The target is the molybdopterin synthase sulfur carrier subunit from a Chloroflexota bacterium.

Target sequence: MHDADSNEKVVVYLPAHMRGQAADRSEVFAEPGSLMDIIMSVVQQFPDLESDLLRGIQERDIAIAIDELITENDPTTQVKAGSEIRLLPAIAGG

Starting nanobody, numbered sequentially along the chain: QVQLVESGGGLVQAGGSLRLSCTASGYDFIFAFMAWYRQAPGKERELVAAITENNIPMYADSVKGRFTISRDNTKNTVSLQMDSLKPEDTAVYYCNAEAPSSRGYGSDDFWGQGTQVTVSS

Structure prediction before any mutation:
């Protein structure tokens, strides 16, 4: 099975302040599955994100939108192929 | 210098409507996303709605179905139509925008000064 087709994956959009830790990419692809698995896949691809991303989600400094809904950060939420996850500031950073 | 200016706040009866607007100036690019936050007295500032450069809206569960975010990239504005307002919606509403990443620039995050929305019973 080839993983070249982005329609079979989940795209994760990073907040702007974290993109420098991901080689200046705004988007990272992961396999569909639980929210936790998807986040860990992003960390595996860009290890420099680990501290800020995991703590931001755990402490609710980062909001997670799946498609059009800003959701609770439930790690067991299942995310389907073709969905978009957006990581947004949840609390004013400034 | 980039500035965001909110307008449209005010006092309204419960069940009423308001339309907030935020206009950006002092720059020449399209923001990666724009958002509305709110902060009620004694509470943390919370994300209410966001909209991407591709016009994909996102809403907090507490406002979905009542609030509508939109943006007009030709006018560099984001708006929040707030219908069926409740006293719980009383807060200072803040406009937020994030510049796109570019080579040689970091992404910049910009905030307005806020506009008061008060919903009375």
């Amino acid at each position: 099975m080839h993983d070249a087709d982005s329609n079979e994956k989940v795209v994760v959009y990073l907040p702007a302040h974290m993109r420098g830790q991901a080689a200046d990419r705004s988007e990272v692809f992961a396999e569909p599955g639980s929210l936790m698995d998807i986040i860990m896949s992003v960390v595996q691809q860009f290890p420099d994100l680990e501290s800020d991303l995991l703590r931001g989600i755990q402490e609710r400094d980062i909001a997670i939108a799946i498609d059009e809904l800003i959701t609770e950060n439930d790690p067991t939420t299942q995310v389907k192929a073709g969905s978009e996850i957006r990581l947004l500031p949840a609390i004013a950073g400034g | 210098q980039v500035q965001l200016v909110e307008s449209g706040g005010g006092l309204v009866q419960a069940g009423g409507s308001l339309r907030l607007s935020c206009t950006a100036s002092g720059y020449d690019f399209i923001f990666a996303f724009m958002a509305w936050y709110r902060q009620a007295p004694g509470k943390e500032r919370e994300l209410v709605a966001a909209i991407t450069e591709n016009n994909i809206p996102m809403y907090a569960d507490s406002v979905k179905g009542r609030f509508t975010i939109s943006r007009d990239n030709t006018k560099n504005t984001v708006s929040l139509q707030m219908d069926s307002l409740k006293p719980e919606d009383t807060a200072v509403y803040y406009c937020n925008a994030e510049a796109p990443s570019s080579r040689g620039y970091g992404s910049d995050d910009f905030w307005g000064q806020g506009t008061q929305v008060t919903v009375s019973s």

The structures and outcomes here are all computed predictions, and none has been tested experimentally.

Is the nanobody predicted to bind worse after M58->F? Yes, it is. In CDR2, methionine nestles among the target's A65, E68, I70, R86 and L88, whereas phenylalanine leaves no reliable model of the complex. A flexible chain probably fits this patch better than a rigid ring.

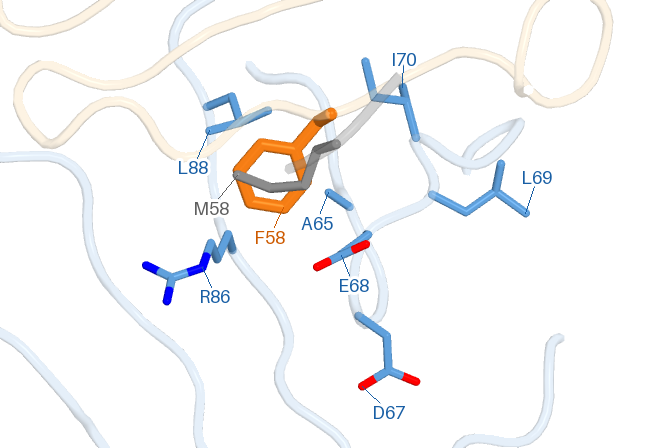
M58->F near target A65, E68, I70, R86 and L88, with the old side chain gray, the new one orange and target residues blue. Each close-up shows one of several predicted models, with close polar atoms joined by dashes; the text goes by what most predictions agree on, which may be fewer bonds.

What binding outcome is expected from M58->Q/S107->V? It is likely impaired relative to the starting design. The binding arrangement becomes uncertain. S107, in CDR3, had no lasting contact, so suspicion falls on glutamine, which has roughly methionine's length but brings a polar amide to a largely greasy patch.

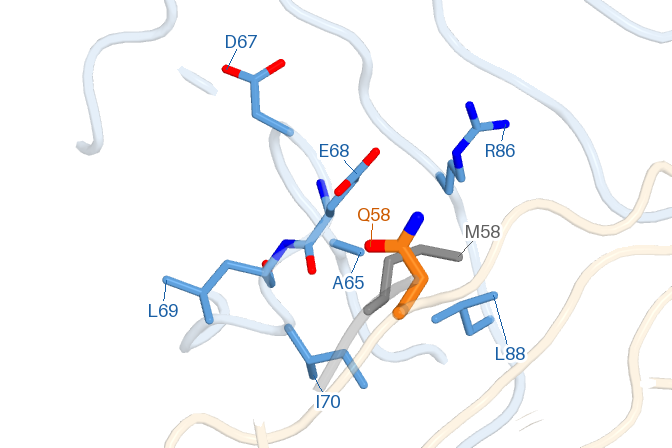
M58->Q near target A65, E68, I70, R86 and L88.

Weaker or stronger: the binder with F33->N? Neither, by prediction. This CDR1 position loses its contact with target P89, but framework E44 reaches target I91 and framework L47 gains a backbone hydrogen bond with target A90. These gains may offset the loss.

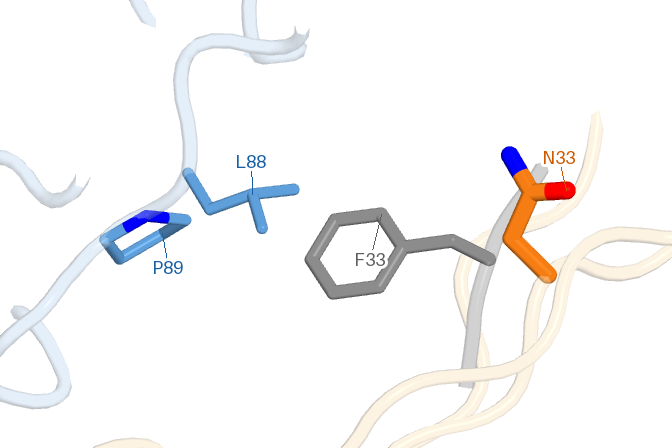
F33->N beside target L88 and P89.

Does E53->D/S101->T leave modelled binding better or worse? Neither; it looks about equal. Both mutations are conservative, and neither position, in CDR2 and CDR3 respectively, holds a steady contact before or after.

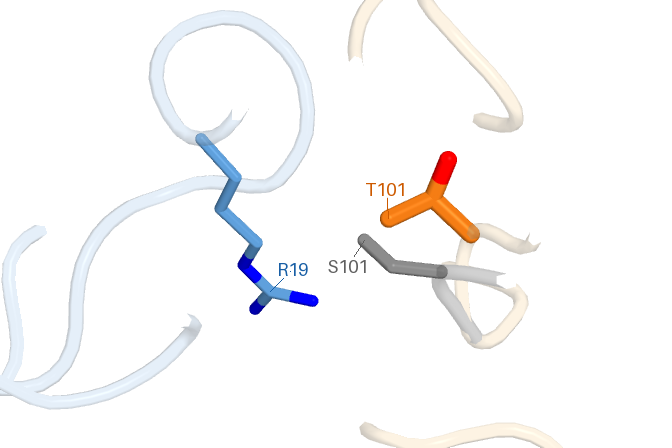
S101->T with target R19.

Is M58->Y/A99->W/S107->Y predicted to make a worse binder than the starting design? Yes, and the candidate cannot be placed on the target with confidence. The CDR3 residues A99 and S107 had no stable contacts. Their added bulk could interfere, but a ring replacing M58 has already proved unfavorable alone.

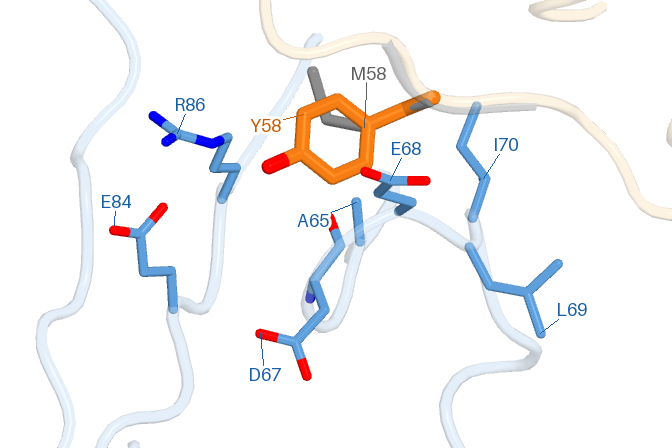
M58->Y laid onto the earlier design's pose, near target A65, E68, I70 and R86.

How is binding expected to fare with P57->Y/M58->W? It is likely impaired, again with no dependable bound structure. P57 in CDR2 only grazed target E68, while M58 was well surrounded. Tryptophan may be too large for methionine's place, though the paired mutation prevents a firm attribution.

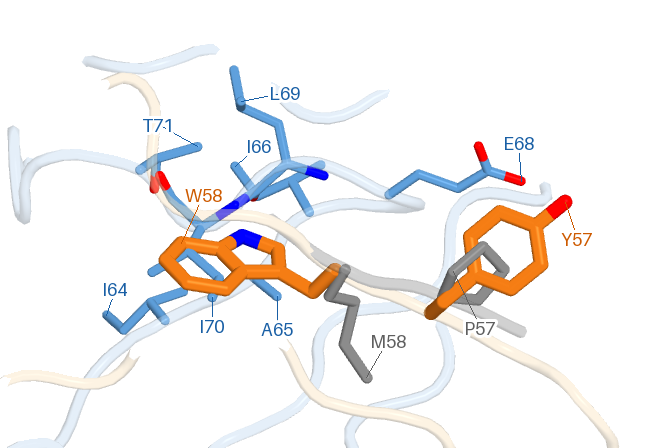
P57->Y/M58->W laid onto the earlier design's pose, near target A65, E68, L69 and I70.

Is predicted binding weaker or stronger with P57->Q? Neither. Glutamine brushes target E68 as lightly as proline did, and the neighboring binder residue I56 now leans on E68. Proline does not seem essential here.

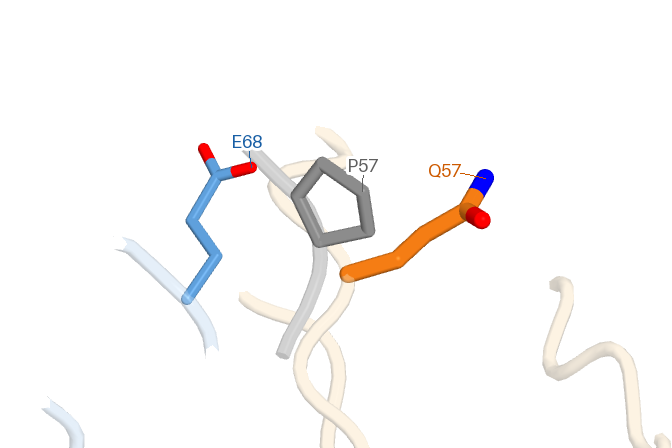
P57->Q beside target E68.

Does F33->L/Y59->R leave modelled binding better or worse? Better, and this becomes the best design so far. Leucine keeps the contact with target P89 and adds L88, a good nonpolar match. In CDR2, arginine retains tyrosine's backbone hydrogen bonds with target E68 and I70, and adds a salt bridge to E68 and a hydrogen bond to its backbone. Elsewhere, framework Y37 bonds to the backbone of target I91, and binder I56 meets E68. Either mutation could be responsible.

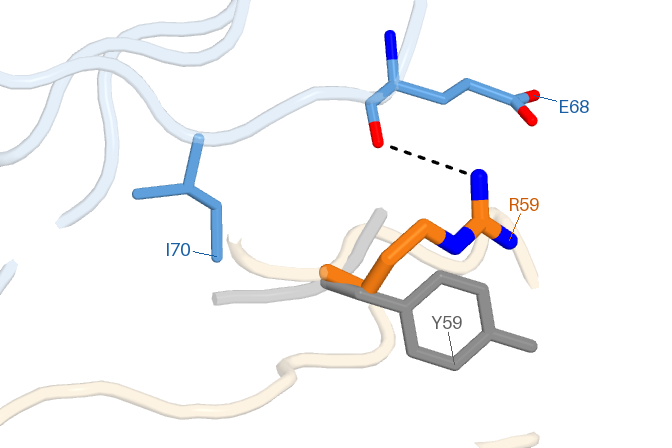
Y59->R beside target E68 and I70.

Is the predicted binding worse after M58->F/R59->Y/G106->S? Yes, far worse, with no trustworthy placement. The candidate repeats the unfavorable phenylalanine, gives up the salt bridge to target E68 and alters a CDR3 glycine that skimmed target H17. The first is the obvious suspect, but all may contribute.

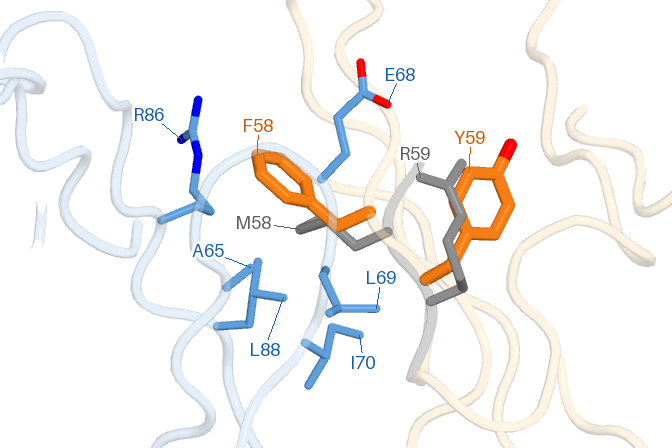
M58->F/R59->Y near target A65, E68, I70, R86 and L88.

What is the expected outcome of E98->N? Binding is likely improved, and the mutation is kept. This CDR3 position rests against target P89 before and after, so the contacts do not explain the gain. Removing a negative charge beside a nonpolar residue may help.

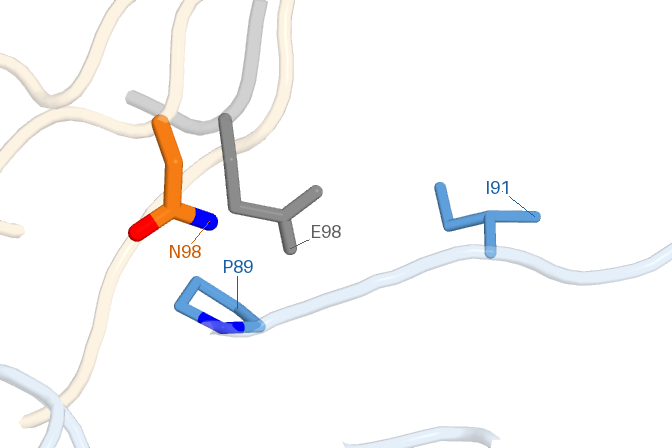
E98->N near target P89 and I91.

Weaker or stronger: the binder with I56->W/R59->Y? Stronger, by prediction, so both carry forward. Isoleucine touched target E68 and R86; tryptophan keeps these, spreads onto D67 and hydrogen-bonds to its backbone. Tyrosine gives up the salt bridge but preserves the backbone pairing, and framework K64 shifts from target L69 to E68. The broad indole ring plausibly outweighs the lost charge pair.

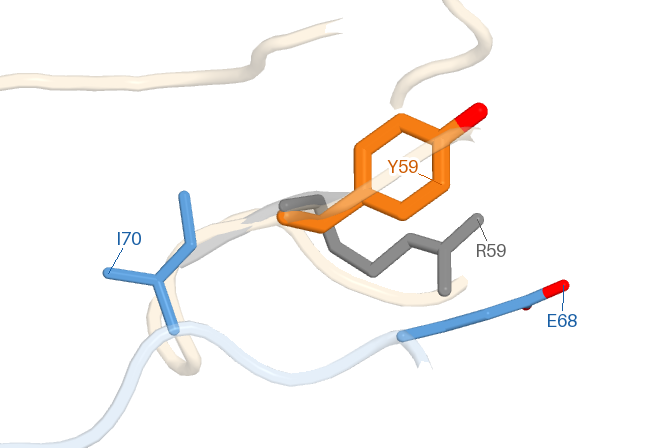
R59->Y beside target E68 and I70.

Does P100->L/S102->P/D109->F leave modelled binding better or worse? Neither; it looks about equal, and these CDR3 mutations are not kept. Leucine firms up a faint contact with target A16. Phenylalanine covers target P89, A90 and I91, where aspartate only grazed I91, and position 102 stays unengaged. The added contacts bring no evident net gain.

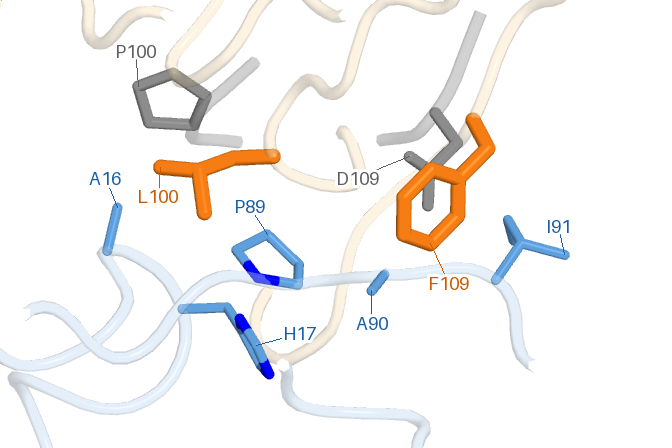
P100->L and D109->F near target A16, H17, P89, A90 and I91.

Is the binder predicted to be worse after F29->G/P100->L? Yes, by a wide margin, and its placement becomes uncertain. L100, near target A16, was tolerated in the previous candidate, which points toward glycine. F29 has no steady target contact, but it may support CDR1 from within.

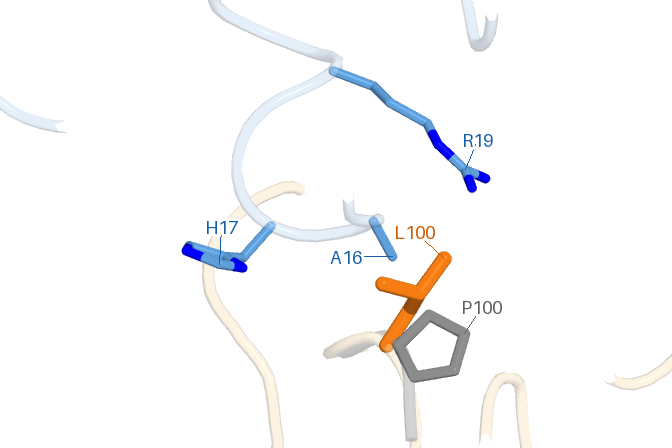
P100->L laid onto the earlier design's pose, near target A16, H17 and R19.

What binding outcome is expected from Y59->G/P100->L/D109->F? It is likely improved, giving a new best design so far. Glycine keeps the backbone bonds with target E68 and I70, which need no side chain. L100 now reaches target A16 and H17, and F109 covers the nonpolar P89, A90 and I91. Binder Y37 and S107 gain contacts with target I91 and H17 respectively, while binder L33 leaves P89 and K64 leaves E68. The same CDR3 pair was neutral alongside S102->P, so either G59 helps or that proline masked a benefit.

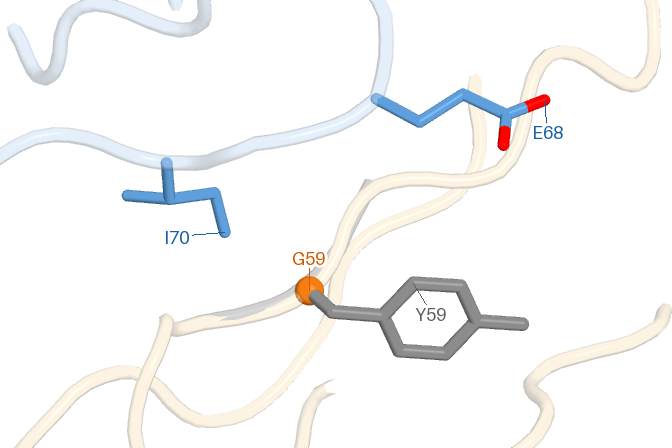
Y59->G beside target E68 and I70.

Is predicted binding weaker or stronger with A50->I/L100->K? Much weaker, and no convincing complex emerges. A50 in CDR2 sits just within reach of target I70 and L88, where isoleucine may crowd the interface. Lysine puts a charge where leucine lay against target A16 and H17. The two effects cannot be separated.

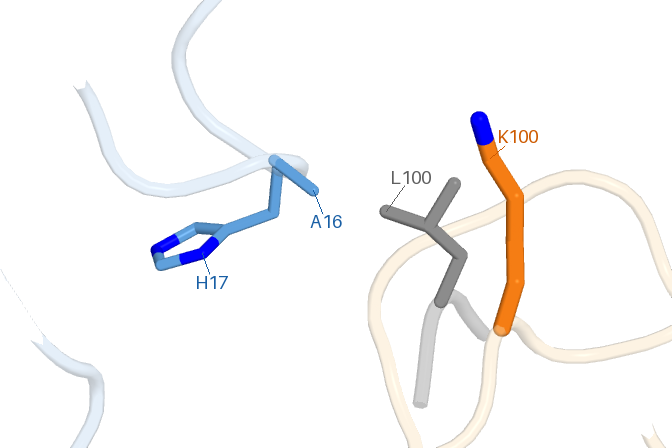
L100->K laid onto the earlier design's pose, near target A16 and H17.

Does N55->R/R103->S leave modelled binding better or worse? Neither; it is about equal. These CDR2 and CDR3 positions make no lasting target contact in either form. Framework D61 loses its contact with target L69 at little apparent cost.

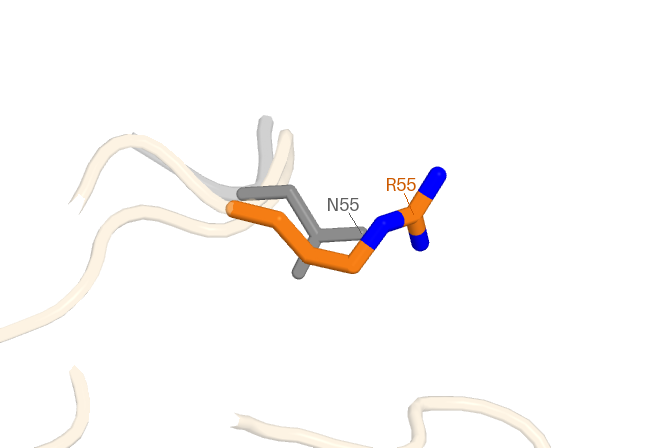
N55->R, with no target residue close enough to be drawn.

Is the binder predicted to be worse after L33->N? Yes, far worse. Asparagine still touches target L88, but binder Y37 loses its packing against I91, W56 against D67, and M58 against R86. Asparagine was tolerated here in the starting design, so its cost depends on context. Perhaps the remodelled interface relies on a nonpolar residue to seat its neighbors.

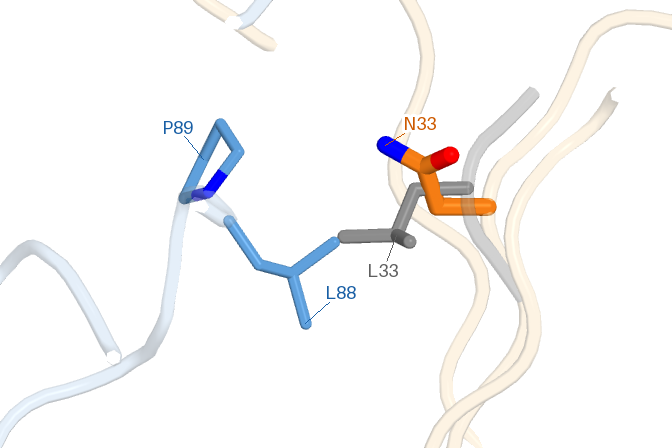
L33->N beside target L88 and P89.

How is binding expected to fare with D28->T/G59->Y/F109->S? It is likely impaired. Position 28 in CDR1 stays unengaged and tyrosine keeps the backbone pairing, but serine abandons target P89, A90 and I91. Binder L33 and K64 regain target P89 and E68, while binder E44 and L100 lose G93 and H17. Removing the phenylalanine is a plausible cause, although the return of tyrosine may also count.

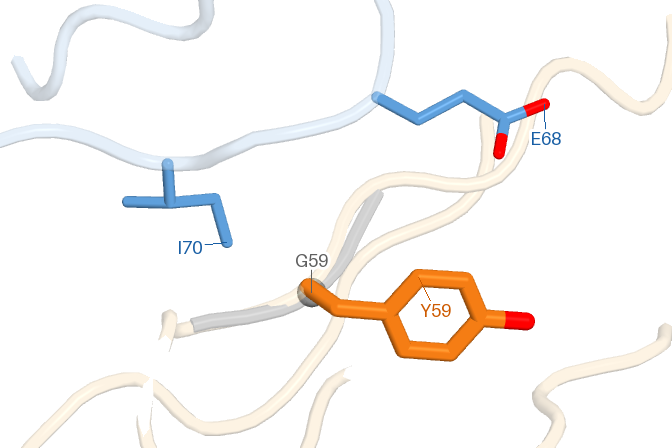
G59->Y beside target E68 and I70.

The best design overall carries F33->L/I56->W/Y59->G/E98->N/P100->L/D109->F. It has a confidently modelled interface and is predicted to bind far better than the starting nanobody.

Final sequence: QVQLVESGGGLVQAGGSLRLSCTASGYDFIFALMAWYRQAPGKERELVAAITENNWPMGADSVKGRFTISRDNTKNTVSLQMDSLKPEDTAVYYCNANALSSRGYGSDFFWGQGTQVTVSS

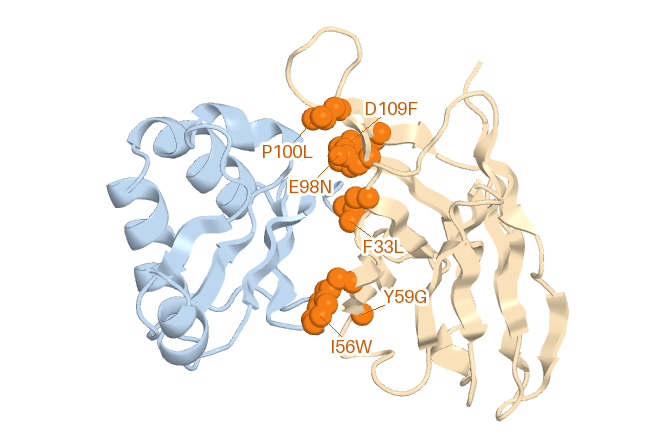
The whole final complex, with the target pale blue, the binder pale orange and side chains that differ from the start as orange spheres.

The predictions favor a binder whose CDR2 grips the target around D67 to I70. They favor a flexible, nonpolar methionine at 58, reaching target A65, I70 and L88, and a broad tryptophan at 56 over D67, E68 and R86. Position 59 pairs with target E68 and I70 through its backbone, so glycine serves and a salt bridge is optional.

Along target L88 to I91, the favored binder residues are leucine at 33, uncharged asparagine at 98 and phenylalanine at 109, supported by framework Y37 and W111. Leucine at 100 covers target A16 and H17. The support for W56, G59, L100 and F109 comes only from combined mutations.

The predictions argue against replacing M58, especially with a ring, and against asparagine at 33 in the refined interface. With less certainty, they also discourage removing F29, enlarging A50, putting a charge at 100 or shrinking F109.